The starting design is an antibody Fv modeled against elongation factor Tu from Paenibacillaceae, with loops from both chains gathered around a short turn in the target. The structures and binding effects described here all come from computation, and none has been measured.

Target: MFELEVKDVFKITGRGYVIAGEITESGAILRNGDTLVNKEDREQKIEVNSIEMLNYGSASRKLNHIGFLTDISDEAAKALVGKRLCKK

Starting design: VH: DVQLKQSGSSLVQPSQSLSVTCTVSGFSLTEYAIHWVRQSPGKGLEWLGVITRGGRTDYNAAFISRLSITKDNSKSQVFFKMNSLQARDTAIYYCARDGPPPSARDTMEYWGQGTSVTVSS VL: DIQVTQTPSSLSASLGGKVTITCKTSQDVLKYLAWYQHKPGKGPRLLIHYASTLQPGIPSRFSGSGSGRDYSFSISNLEPEDIATYYCLQYNNLATFGGGTKLEIK

Co-folded model of the target and the binder:
Amino acid sequence: MFELEVKDVFKITGRGYVIAGEITESGAILRNGDTLVNKEDREQKIEVNSIEMLNYGSASRKLNHIGFLTDISDEAAKALVGKRLCKK
Amino acid sequence: DVQLKQSGSSLVQPSQSLSVTCTVSGFSLTEYAIHWVRQSPGKGLEWLGVITRGGRTDYNAAFISRLSITKDNSKSQVFFKMNSLQARDTAIYYCARDGPPPSARDTMEYWGQGTSVTVSS
Amino acid sequence: DIQVTQTPSSLSASLGGKVTITCKTSQDVLKYLAWYQHKPGKGPRLLIHYASTLQPGIPSRFSGSGSGRDYSFSISNLEPEDIATYYCLQYNNLATFGGGTKLEIK
């Protein structure tokens, strides 16, 4: 199982949002084209359009952190902060 | 062949509206976002807004009150409308295709030919 | 919104020389910064995306670098065809062009 805890979201113009977070379960590999499910709302599916490895400004690069691009609304993206997303 | 073909030049009276149609070929509007950019003598290049492949729009805050971008995926057309034009809106208006999915790293590479718009003083 | 300050606004250089243009952003743009060449009568030409990635077909004498809020663009071995106005573009949150740099070659 793969699980990610969403820590932040970043809008990318024309593309939607990068969902950034900490990998909390790494039994499966996240890939472009995967679908993640919100553990708190299992009908909410989040498409992984592109995996992005981003630096967080001047802070040191955090281990076990990953980002991915998804095409969702501003409201949906903001609601994901603090949520856990998973795939089997 | 990727192409973006824009409707022709316009002479617009003050306070009237501008409409420009961008017709695309060689790619689908269901796969790529389309941006609008203008070039003016006073400000150089200015980004105006974008319509995403899913139909959501984002606008430059300075234009949001008078700008509307829509599209028809089946006709491969994007429609740009700007209201309440004044002399400072005299510019060349461009549509441009966003970078190829899936990566967020790419940006506008393919541009329309431009539409010259003159607002009479 | 993200402000972009591009310097210098104009410059003049000799053939075969090197020039450097900088863009500073009001906040970190996560390397979502591009460089365009714009000549009269033509649409903008994308040279570099993601701060430093050269577009296919663009000569290696064009280069870009930077991260965070500070980005630079250089042209070495200047040729007459390089006479143009150059713009940076941040495309992290909405999009913002720099004010442009008009390059003349003497």
């Amino acid at each position: 199982m793969f699980e990610l805890e969403v820590k932040d979201v970043f809008k990318i113009t024309g593309r939607g949002y990068v969902i950034a977070g900490e990998i909390t379960e790494s039994g499966a590999i996240l890939r472009n084209g995967d679908t993640l499910v919100n553990k708190e709302d299992r009908e909410q599916k989040i498409e992984v359009n592109s995996i992005e490895m981003l630096n967080y400004g001047s802070a040191s690069r955090k281990l076990n952190h990953i980002g991915f691009l998804t095409d969702i609304s501003d409201e949906a993206a903001k609601a994901l902060v603090g949520k856990r997303l998973c795939k089997k | 062949d990727v192409q973006l073909k824009q409707s022709g030049s316009s002479l617009v009276q003050p306070s009237q509206s501008l409409s420009v149609t961008c017709t695309v070929s060689g790619f689908s509007l269901t796969e790529y976002a389309i941006h609008w950019v203008r070039q003016s003598p006073g400000k150089g290049l200015e980004w105006l807004g974008v319509i995403t492949r899913g139909g959501r729009t984002d606008y430059n805050a300075a234009f949001i009150s008078r700008l509307s971008i829509t599209k028809d995926n089946s006709k491969s057309q994007v429609f740009f409308k700007m209201n309440s034009l004044q002399a400072r809106d005299t510019a060349i208006y461009y549509c441009a295709r966003d970078g190829p999915p899936p990566s967020a790293r790419d940006t506008m590479e393919y541009w329309g030919q431009g539409t010259s718009v003159t607002v009479s003083s | 919104d993200i402000q972009v300050t591009q310097t210098p606004s104009s410059l003049s250089a000799s053939l075969g020389g090197k020039v450097t243009i900088t863009c500073k952003t009001s906040q970190d743009v996560l390397k979502y910064l591009a460089w365009y060449q714009h000549k009269p009568g033509k649409g903008p030409r994308l040279l570099i995306h993601y701060a430093s990635t050269l577009q296919p077909g663009i000569p290696s004498r064009f280069s870009g670098s930077g991260s965070g809020r500070d980005y630079s663009f250089s042209i070495s071995n200047l040729e007459p065809e390089d006479i143009a106005t150059y713009y940076c573009l941040q495309y992290n949150n909405l999009a913002t062009f720099g004010g442009g740099t008009k390059l003349e070659i003497k």

Numbering runs sequentially along each chain, without an antibody numbering scheme, and binder residues are labeled heavy or light. At the turn, heavy W47 and light L94 meet target T13, while heavy A33, V50 and T52 enclose target G14. Heavy D98 forms a salt bridge with target R15, which also makes backbone hydrogen bonds with CDR-H3. Farther out, heavy R56, D58 and R105 pair with target D71, K11 and E52, and light L30 and Y32 rest on target F10 and I12, respectively.

Trial 1 makes heavy R56K in CDR-H2, where arginine pairs with target D71 and lies against I72. For the binder carrying this mutation, predicted association is disfavored relative to the starting design, which is retained. The variant has no reliable pose from which to read contacts. Lysine preserves the charge, so arginine's reach or flat guanidinium group may matter.

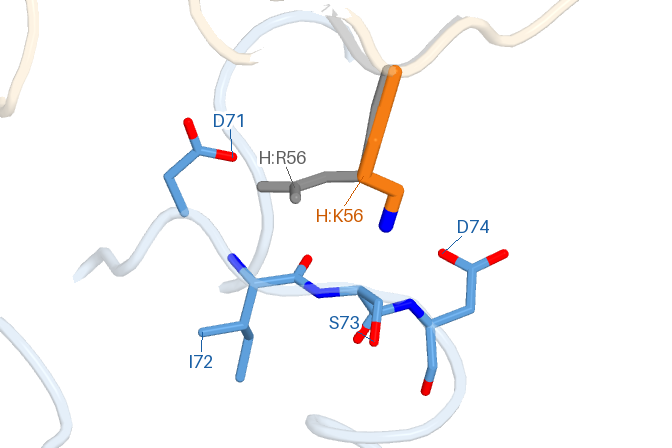
Heavy R56K is overlaid on the earlier pose near target D71, I72, S73 and D74, with the old side chain gray, the new one orange and target residues blue. In every panel, a dashed line is a polar contact in that particular model; the description keeps to bonds found in a majority of the models.

Trial 2 introduces light L30R in CDR-L1, replacing a leucine that touches target F10. Against the starting design the prediction is better, and the mutation is kept. Arginine still lies on target F10, while light Y91 gains backbone hydrogen bonds with target T13 and heavy A104 meets target I12. Heavy P102 leaves target S50. The benefit may come from closer seating around the turn.

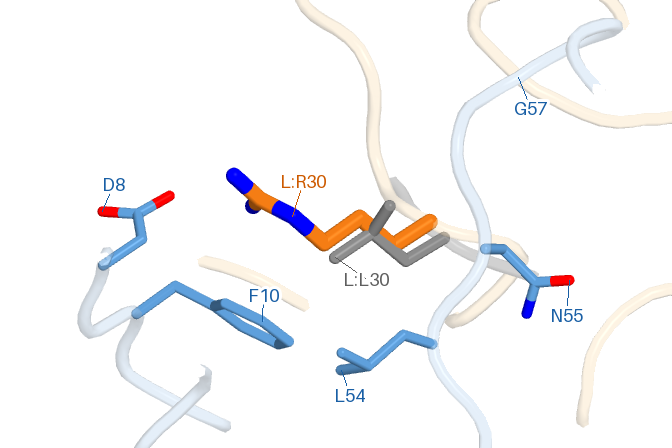
Light L30R is shown with target D8, F10, L54, N55 and G57.

Trial 3 tests light Y91T in CDR-L3, at a position that makes backbone hydrogen bonds with target T13. The model reads this as a gain for binding, and it is carried forward. Those bonds persist, and a salt bridge between heavy R53 and target D71 disappears. The contacts do not explain the gain, although they show that the bonds need no aromatic ring.

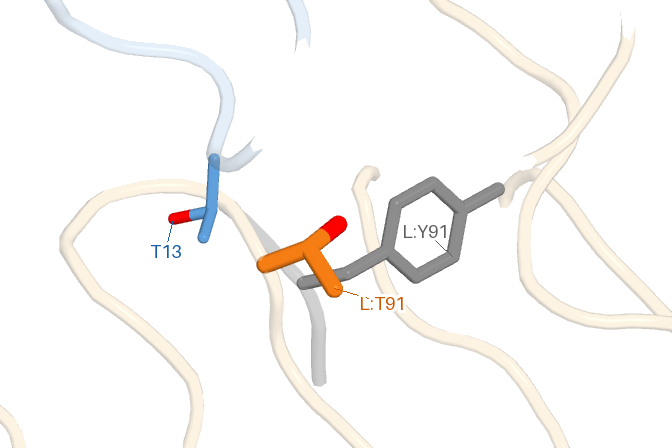
Light Y91T is shown beside target T13.

In trial 4, heavy T107N changes a CDR-H3 residue that only grazes target R15. As modeled, it appears to leave binding unaffected, and it is not adopted. Asparagine is just as peripheral, which probably explains the tolerance. Elsewhere, heavy R105 regains a lapsed salt bridge with target E52.

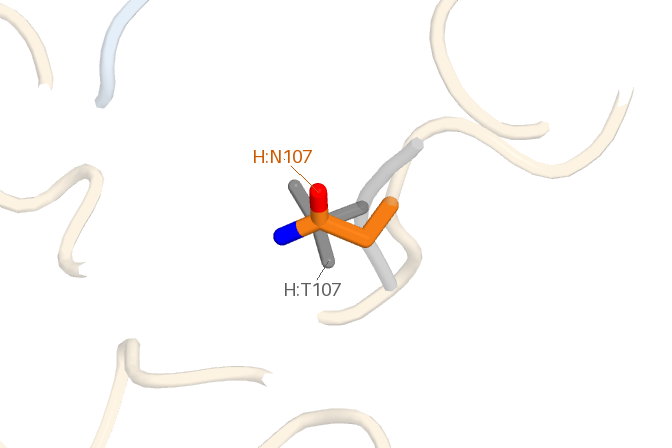
Heavy T107N is shown with no target residue close enough to draw.

Trial 5 combines heavy T52S and heavy D98E. The threonine sits against target G14, and the aspartate contacts and pairs with target R15. The predicted interaction suffers greatly, and both are discarded. No dependable pose emerges. Removing a methyl group and lengthening an acid may disturb the fit around the turn, but this trial cannot divide the blame.

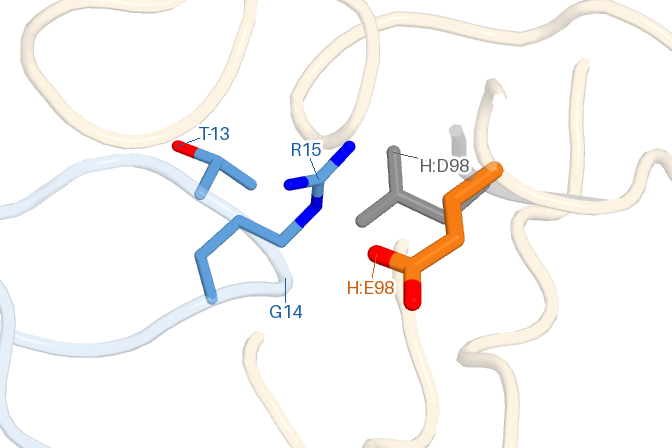
Heavy D98E is overlaid on the earlier pose beside target T13, G14 and R15.

Trial 6 pairs heavy G54R with light N92I. The CDR-H2 glycine has no steady contact, and the CDR-L3 asparagine merely brushes target F10, K11 and I12. The computed outcome for engagement is an improvement, so both are kept. Heavy R54 now forms a salt bridge with target D71, and light I92 packs against target F10. Heavy R53 and R105 also recover their bridges to target D71 and E52. A cation beside an acid and a hydrocarbon beside an aromatic ring are both plausible contributors, though neither is tested alone.

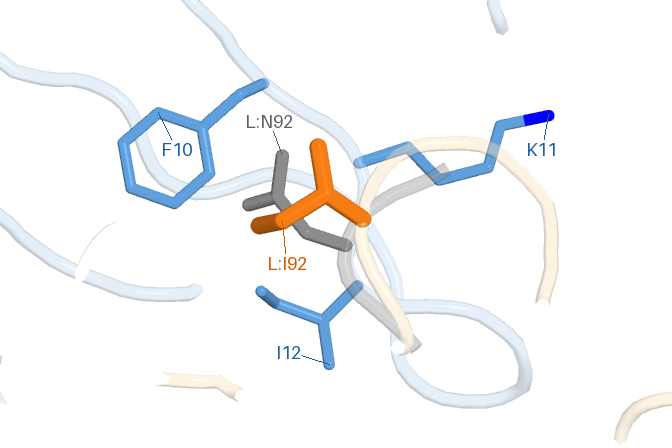
Light N92I is shown with target F10, K11 and I12.

Trial 7 places heavy D106Y in CDR-H3, where aspartate makes a backbone hydrogen bond with target R15. Predicted association is on par with the best design so far, and aspartate stays. Tyrosine retains the bond, and heavy A104 adds packing against target E52. An interaction made through the backbone can apparently survive a very different side chain.

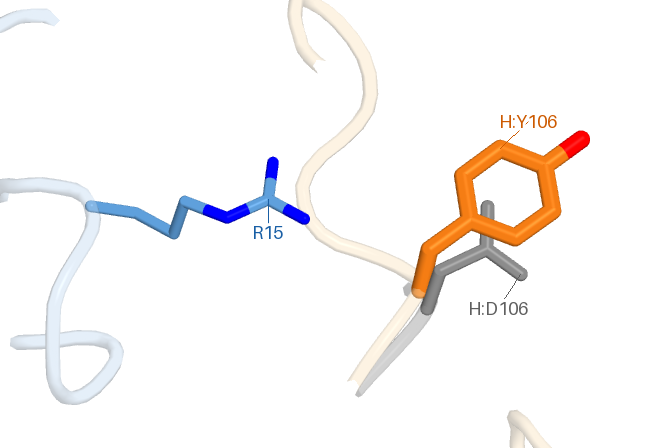
Heavy D106Y is shown beside target R15.

Trial 8 makes light R30V and light K31G together. By now the arginine both touches target F10 and pairs with D8, while the lysine skims target N55. Compared with the best design so far, the pair is predicted to bind better and is carried forward. Valine gives up the salt bridge but nestles among target F10, L54, N55 and Y56; glycine remains marginal. Light D28 also reaches target Y56, heavy R105 bonds to the backbone of target I51, and heavy R56 leaves target I72. Shorter, uncharged side chains may let CDR-L1 settle against this target loop, although the credit cannot be split.

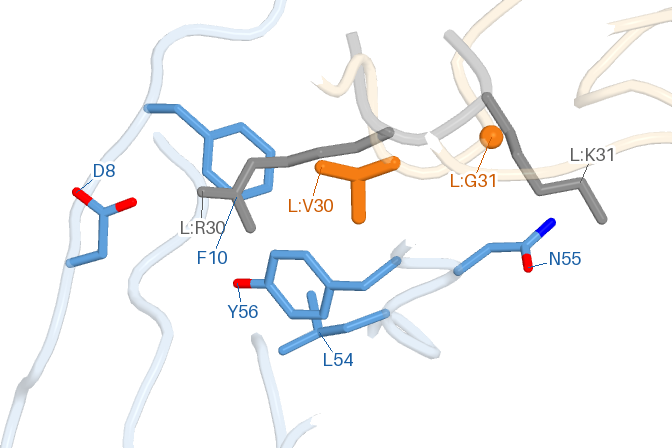
Light R30V and K31G are shown with target D8, F10, L54, N55 and Y56.

Trial 9 joins heavy R53Y to light L94T. The arginine pairs with target D71, and the leucine makes a backbone hydrogen bond with target T13. In the model, this is a non-event for binding, and neither is kept. Tyrosine hydrogen-bonds to target D71, and as threonine draws away from target T13, light A95 supplies a backbone bond. The replacement contacts probably offset those lost.

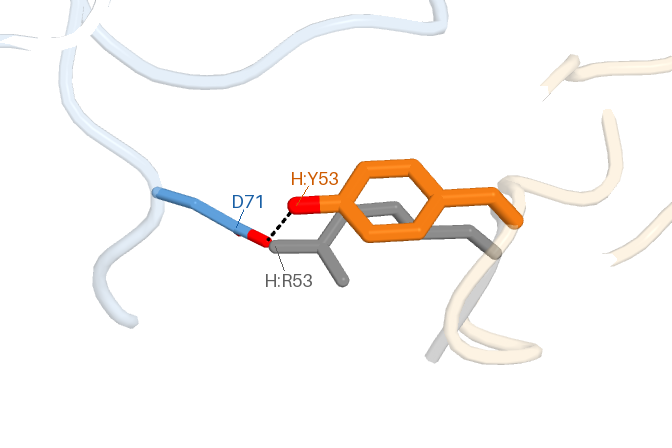
Heavy R53Y is shown beside target D71.

Trial 10 tries heavy R56K with heavy S103P. At this stage the arginine only grazes target S73, while the CDR-H3 serine makes a backbone hydrogen bond with target R15. The modeled pair appears to impair binding and is set aside. Lysine stays at the margin, and proline loses the bond. Heavy P100 and A104 bond to target R15 instead, but heavy A104 gives up its packing on target I12 and its bond to target E52. Proline may reshape the loop, yet heavy R56K was unfavorable alone in trial 1 and could also contribute.

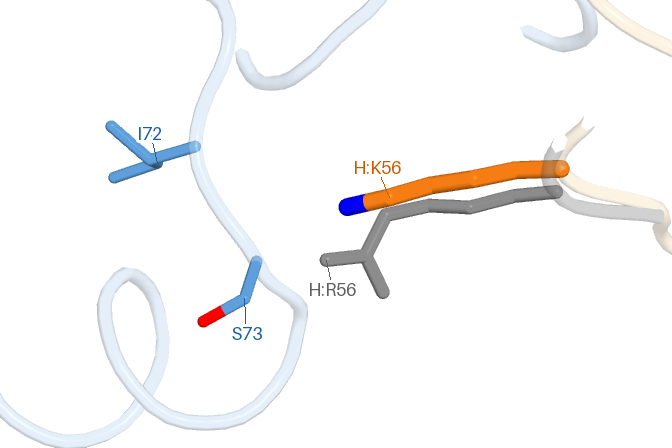
Heavy R56K is shown with target I72 and S73.

In trial 11, light V30L restores the original leucine where valine contacts target F10, L54, N55 and Y56. The predicted interaction is essentially unaffected, so valine remains. Leucine touches target F10 and Y56 and makes a backbone bond with N55, while light Y32 and I92 lose their packing on target F10. Valine's particular shape therefore seems unnecessary for the gain in trial 8.

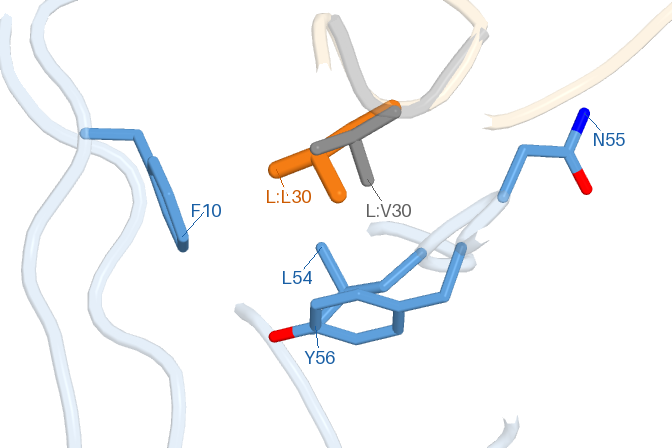
Light V30L is shown with target F10, L54, N55 and Y56.

Trial 12, light Y32F, removes the hydroxyl from a CDR-L1 tyrosine that lies against target F10 and I12 and hydrogen-bonds to E52. The computed outcome for engagement is no appreciable change, and tyrosine is retained. Of these contacts, phenylalanine keeps only target I12, while light V30 gains a backbone bond with target N55. The hydroxyl seems dispensable, perhaps because an exposed hydrogen bond competes with water.

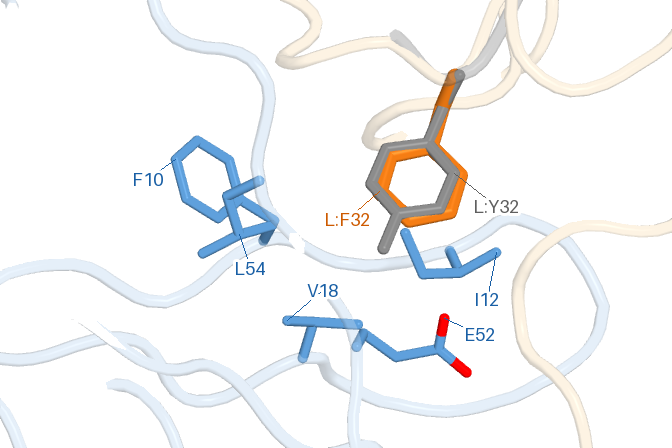
Light Y32F is shown with target F10, I12, V18, E52 and L54.

Trial 13 makes heavy V50I, enlarging a CDR-H2 side chain that rests on target G14. Association is predicted to match the best design so far, which stands. Isoleucine contacts target T13 instead, while heavy A33 and H35 lose their packing on target G14 and T13, respectively. The added carbon seems to redistribute contact without improving the fit.

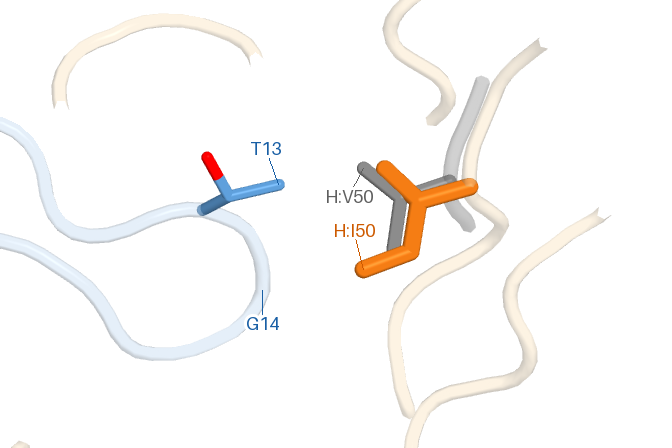
Heavy V50I is shown with target T13 and G14.

Trial 14 examines heavy D98E alone, at the CDR-H3 salt bridge to target R15. Relative to the best design so far, predicted binding is worse, and aspartate stays. Glutamate still pairs with and touches target R15, but heavy D106 loses its backbone bond to that residue, and heavy R105 loses its bond to target I51. The longer acid probably preserves the charge pair at the expense of the surrounding geometry, an interpretation that also fits trial 5.

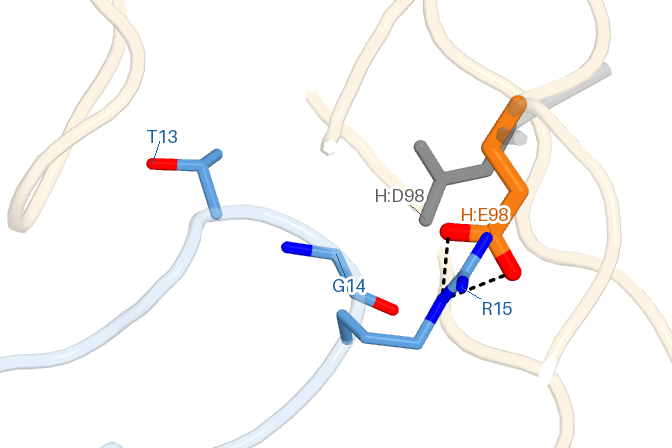
Heavy D98E is shown with target T13, G14 and R15.

Trial 15 introduces light G31I where glycine scarcely reaches target N55. The model counts it as neither gain nor loss, and it is not adopted. Isoleucine packs against target N55, but light G68 in the framework loses its backbone bond to the same residue. These effects may cancel, and glycine itself does not appear essential.

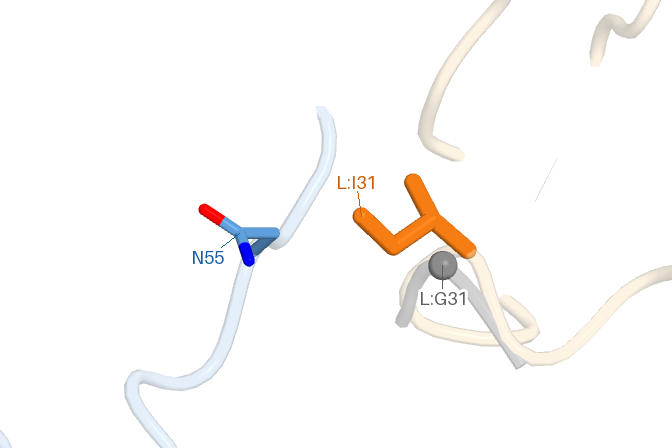
Light G31I is shown beside target N55.

Trial 16 combines heavy P102K and light V30Y. The CDR-H3 proline lightly brushes target N49, S50 and L69, and the valine sits among target F10, L54, N55 and Y56. As modeled, the pair appears to leave binding unchanged, and neither is kept. Lysine reaches target N49 and tyrosine covers target F10 and Y56, while heavy G99, A104 and R105 lose hydrogen bonds to target R15, E52 and I51, respectively. New packing may balance those losses, though opposing effects of the mutations could also be hidden.

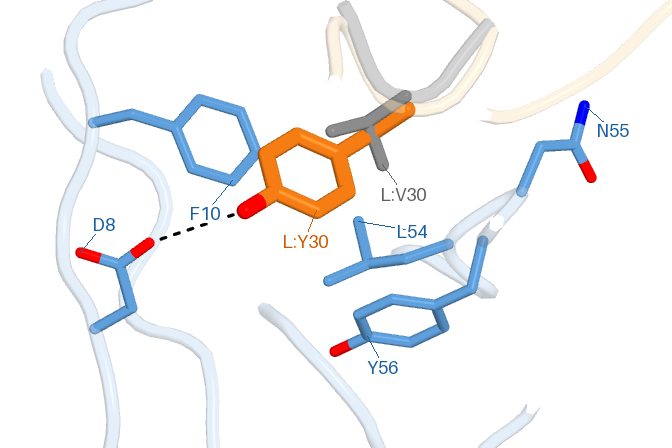
Light V30Y is shown with target D8, F10, L54, N55 and Y56.

Trial 17 makes heavy R53S and heavy R105N. The first arginine pairs with target D71; the second pairs with target E52 and bonds to the backbone of I51. The predicted interaction is largely unaffected, and the arginines remain. Serine has no lasting contact and asparagine hardly reaches target E52, while heavy V50 gains packing on target T13 and light V30 a backbone bond with target N55. These salt bridges may contribute little overall, with heavy R54 still available to target D71.

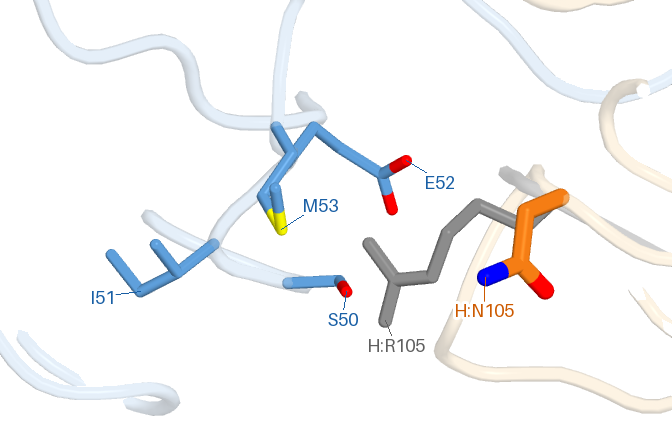
Heavy R105N is shown with target S50, I51, E52 and M53.

The best design overall is the one reached in trial 8, carrying heavy G54R and light L30V, K31G, Y91T and N92I. It is predicted to bind far better than the starting design, and its interface is modeled with confidence.

Final design: VH: DVQLKQSGSSLVQPSQSLSVTCTVSGFSLTEYAIHWVRQSPGKGLEWLGVITRRGRTDYNAAFISRLSITKDNSKSQVFFKMNSLQARDTAIYYCARDGPPPSARDTMEYWGQGTSVTVSS VL: DIQVTQTPSSLSASLGGKVTITCKTSQDVVGYLAWYQHKPGKGPRLLIHYASTLQPGIPSRFSGSGSGRDYSFSISNLEPEDIATYYCLQTINLATFGGGTKLEIK

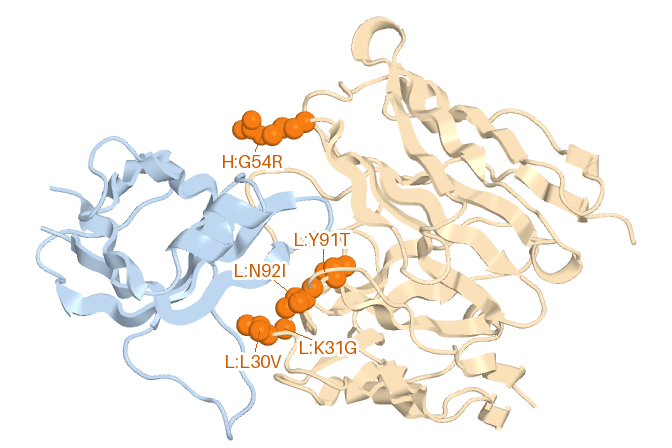
The whole final complex is shown with the target pale blue, the binder pale orange and side chains that differ from the start as orange spheres.

The predictions favor a binder that closely encloses target T13, G14 and R15. Heavy H35 and W47 supply rings against the threonine, and compact heavy A33, V50 and T52 surround the glycine. The arginine is best met by a short acid at heavy 98, supported by backbone bonds from heavy G99, S103 and D106. At light 91, threonine is favored over tyrosine while preserving the bonds to target T13.

Beside this core, the favored design covers target F10, I12 and the L54 to Y56 loop with uncharged, largely hydrophobic side chains. Valine or leucine serves at light 30, glycine or isoleucine at light 31, tyrosine or phenylalanine at light 32, and isoleucine at light 92. It also sets heavy R54 against target D71 and heavy D58 against target K11, whereas the charges at heavy 53 and 105 appear replaceable.

The predictions argue against glutamate at heavy 98, especially together with serine at heavy 52, and against lysine at heavy 56, alone or with proline at heavy 103. They favor preserving the fit around the turn and the shape of CDR-H3, while adding complementary packing and charge at the edges.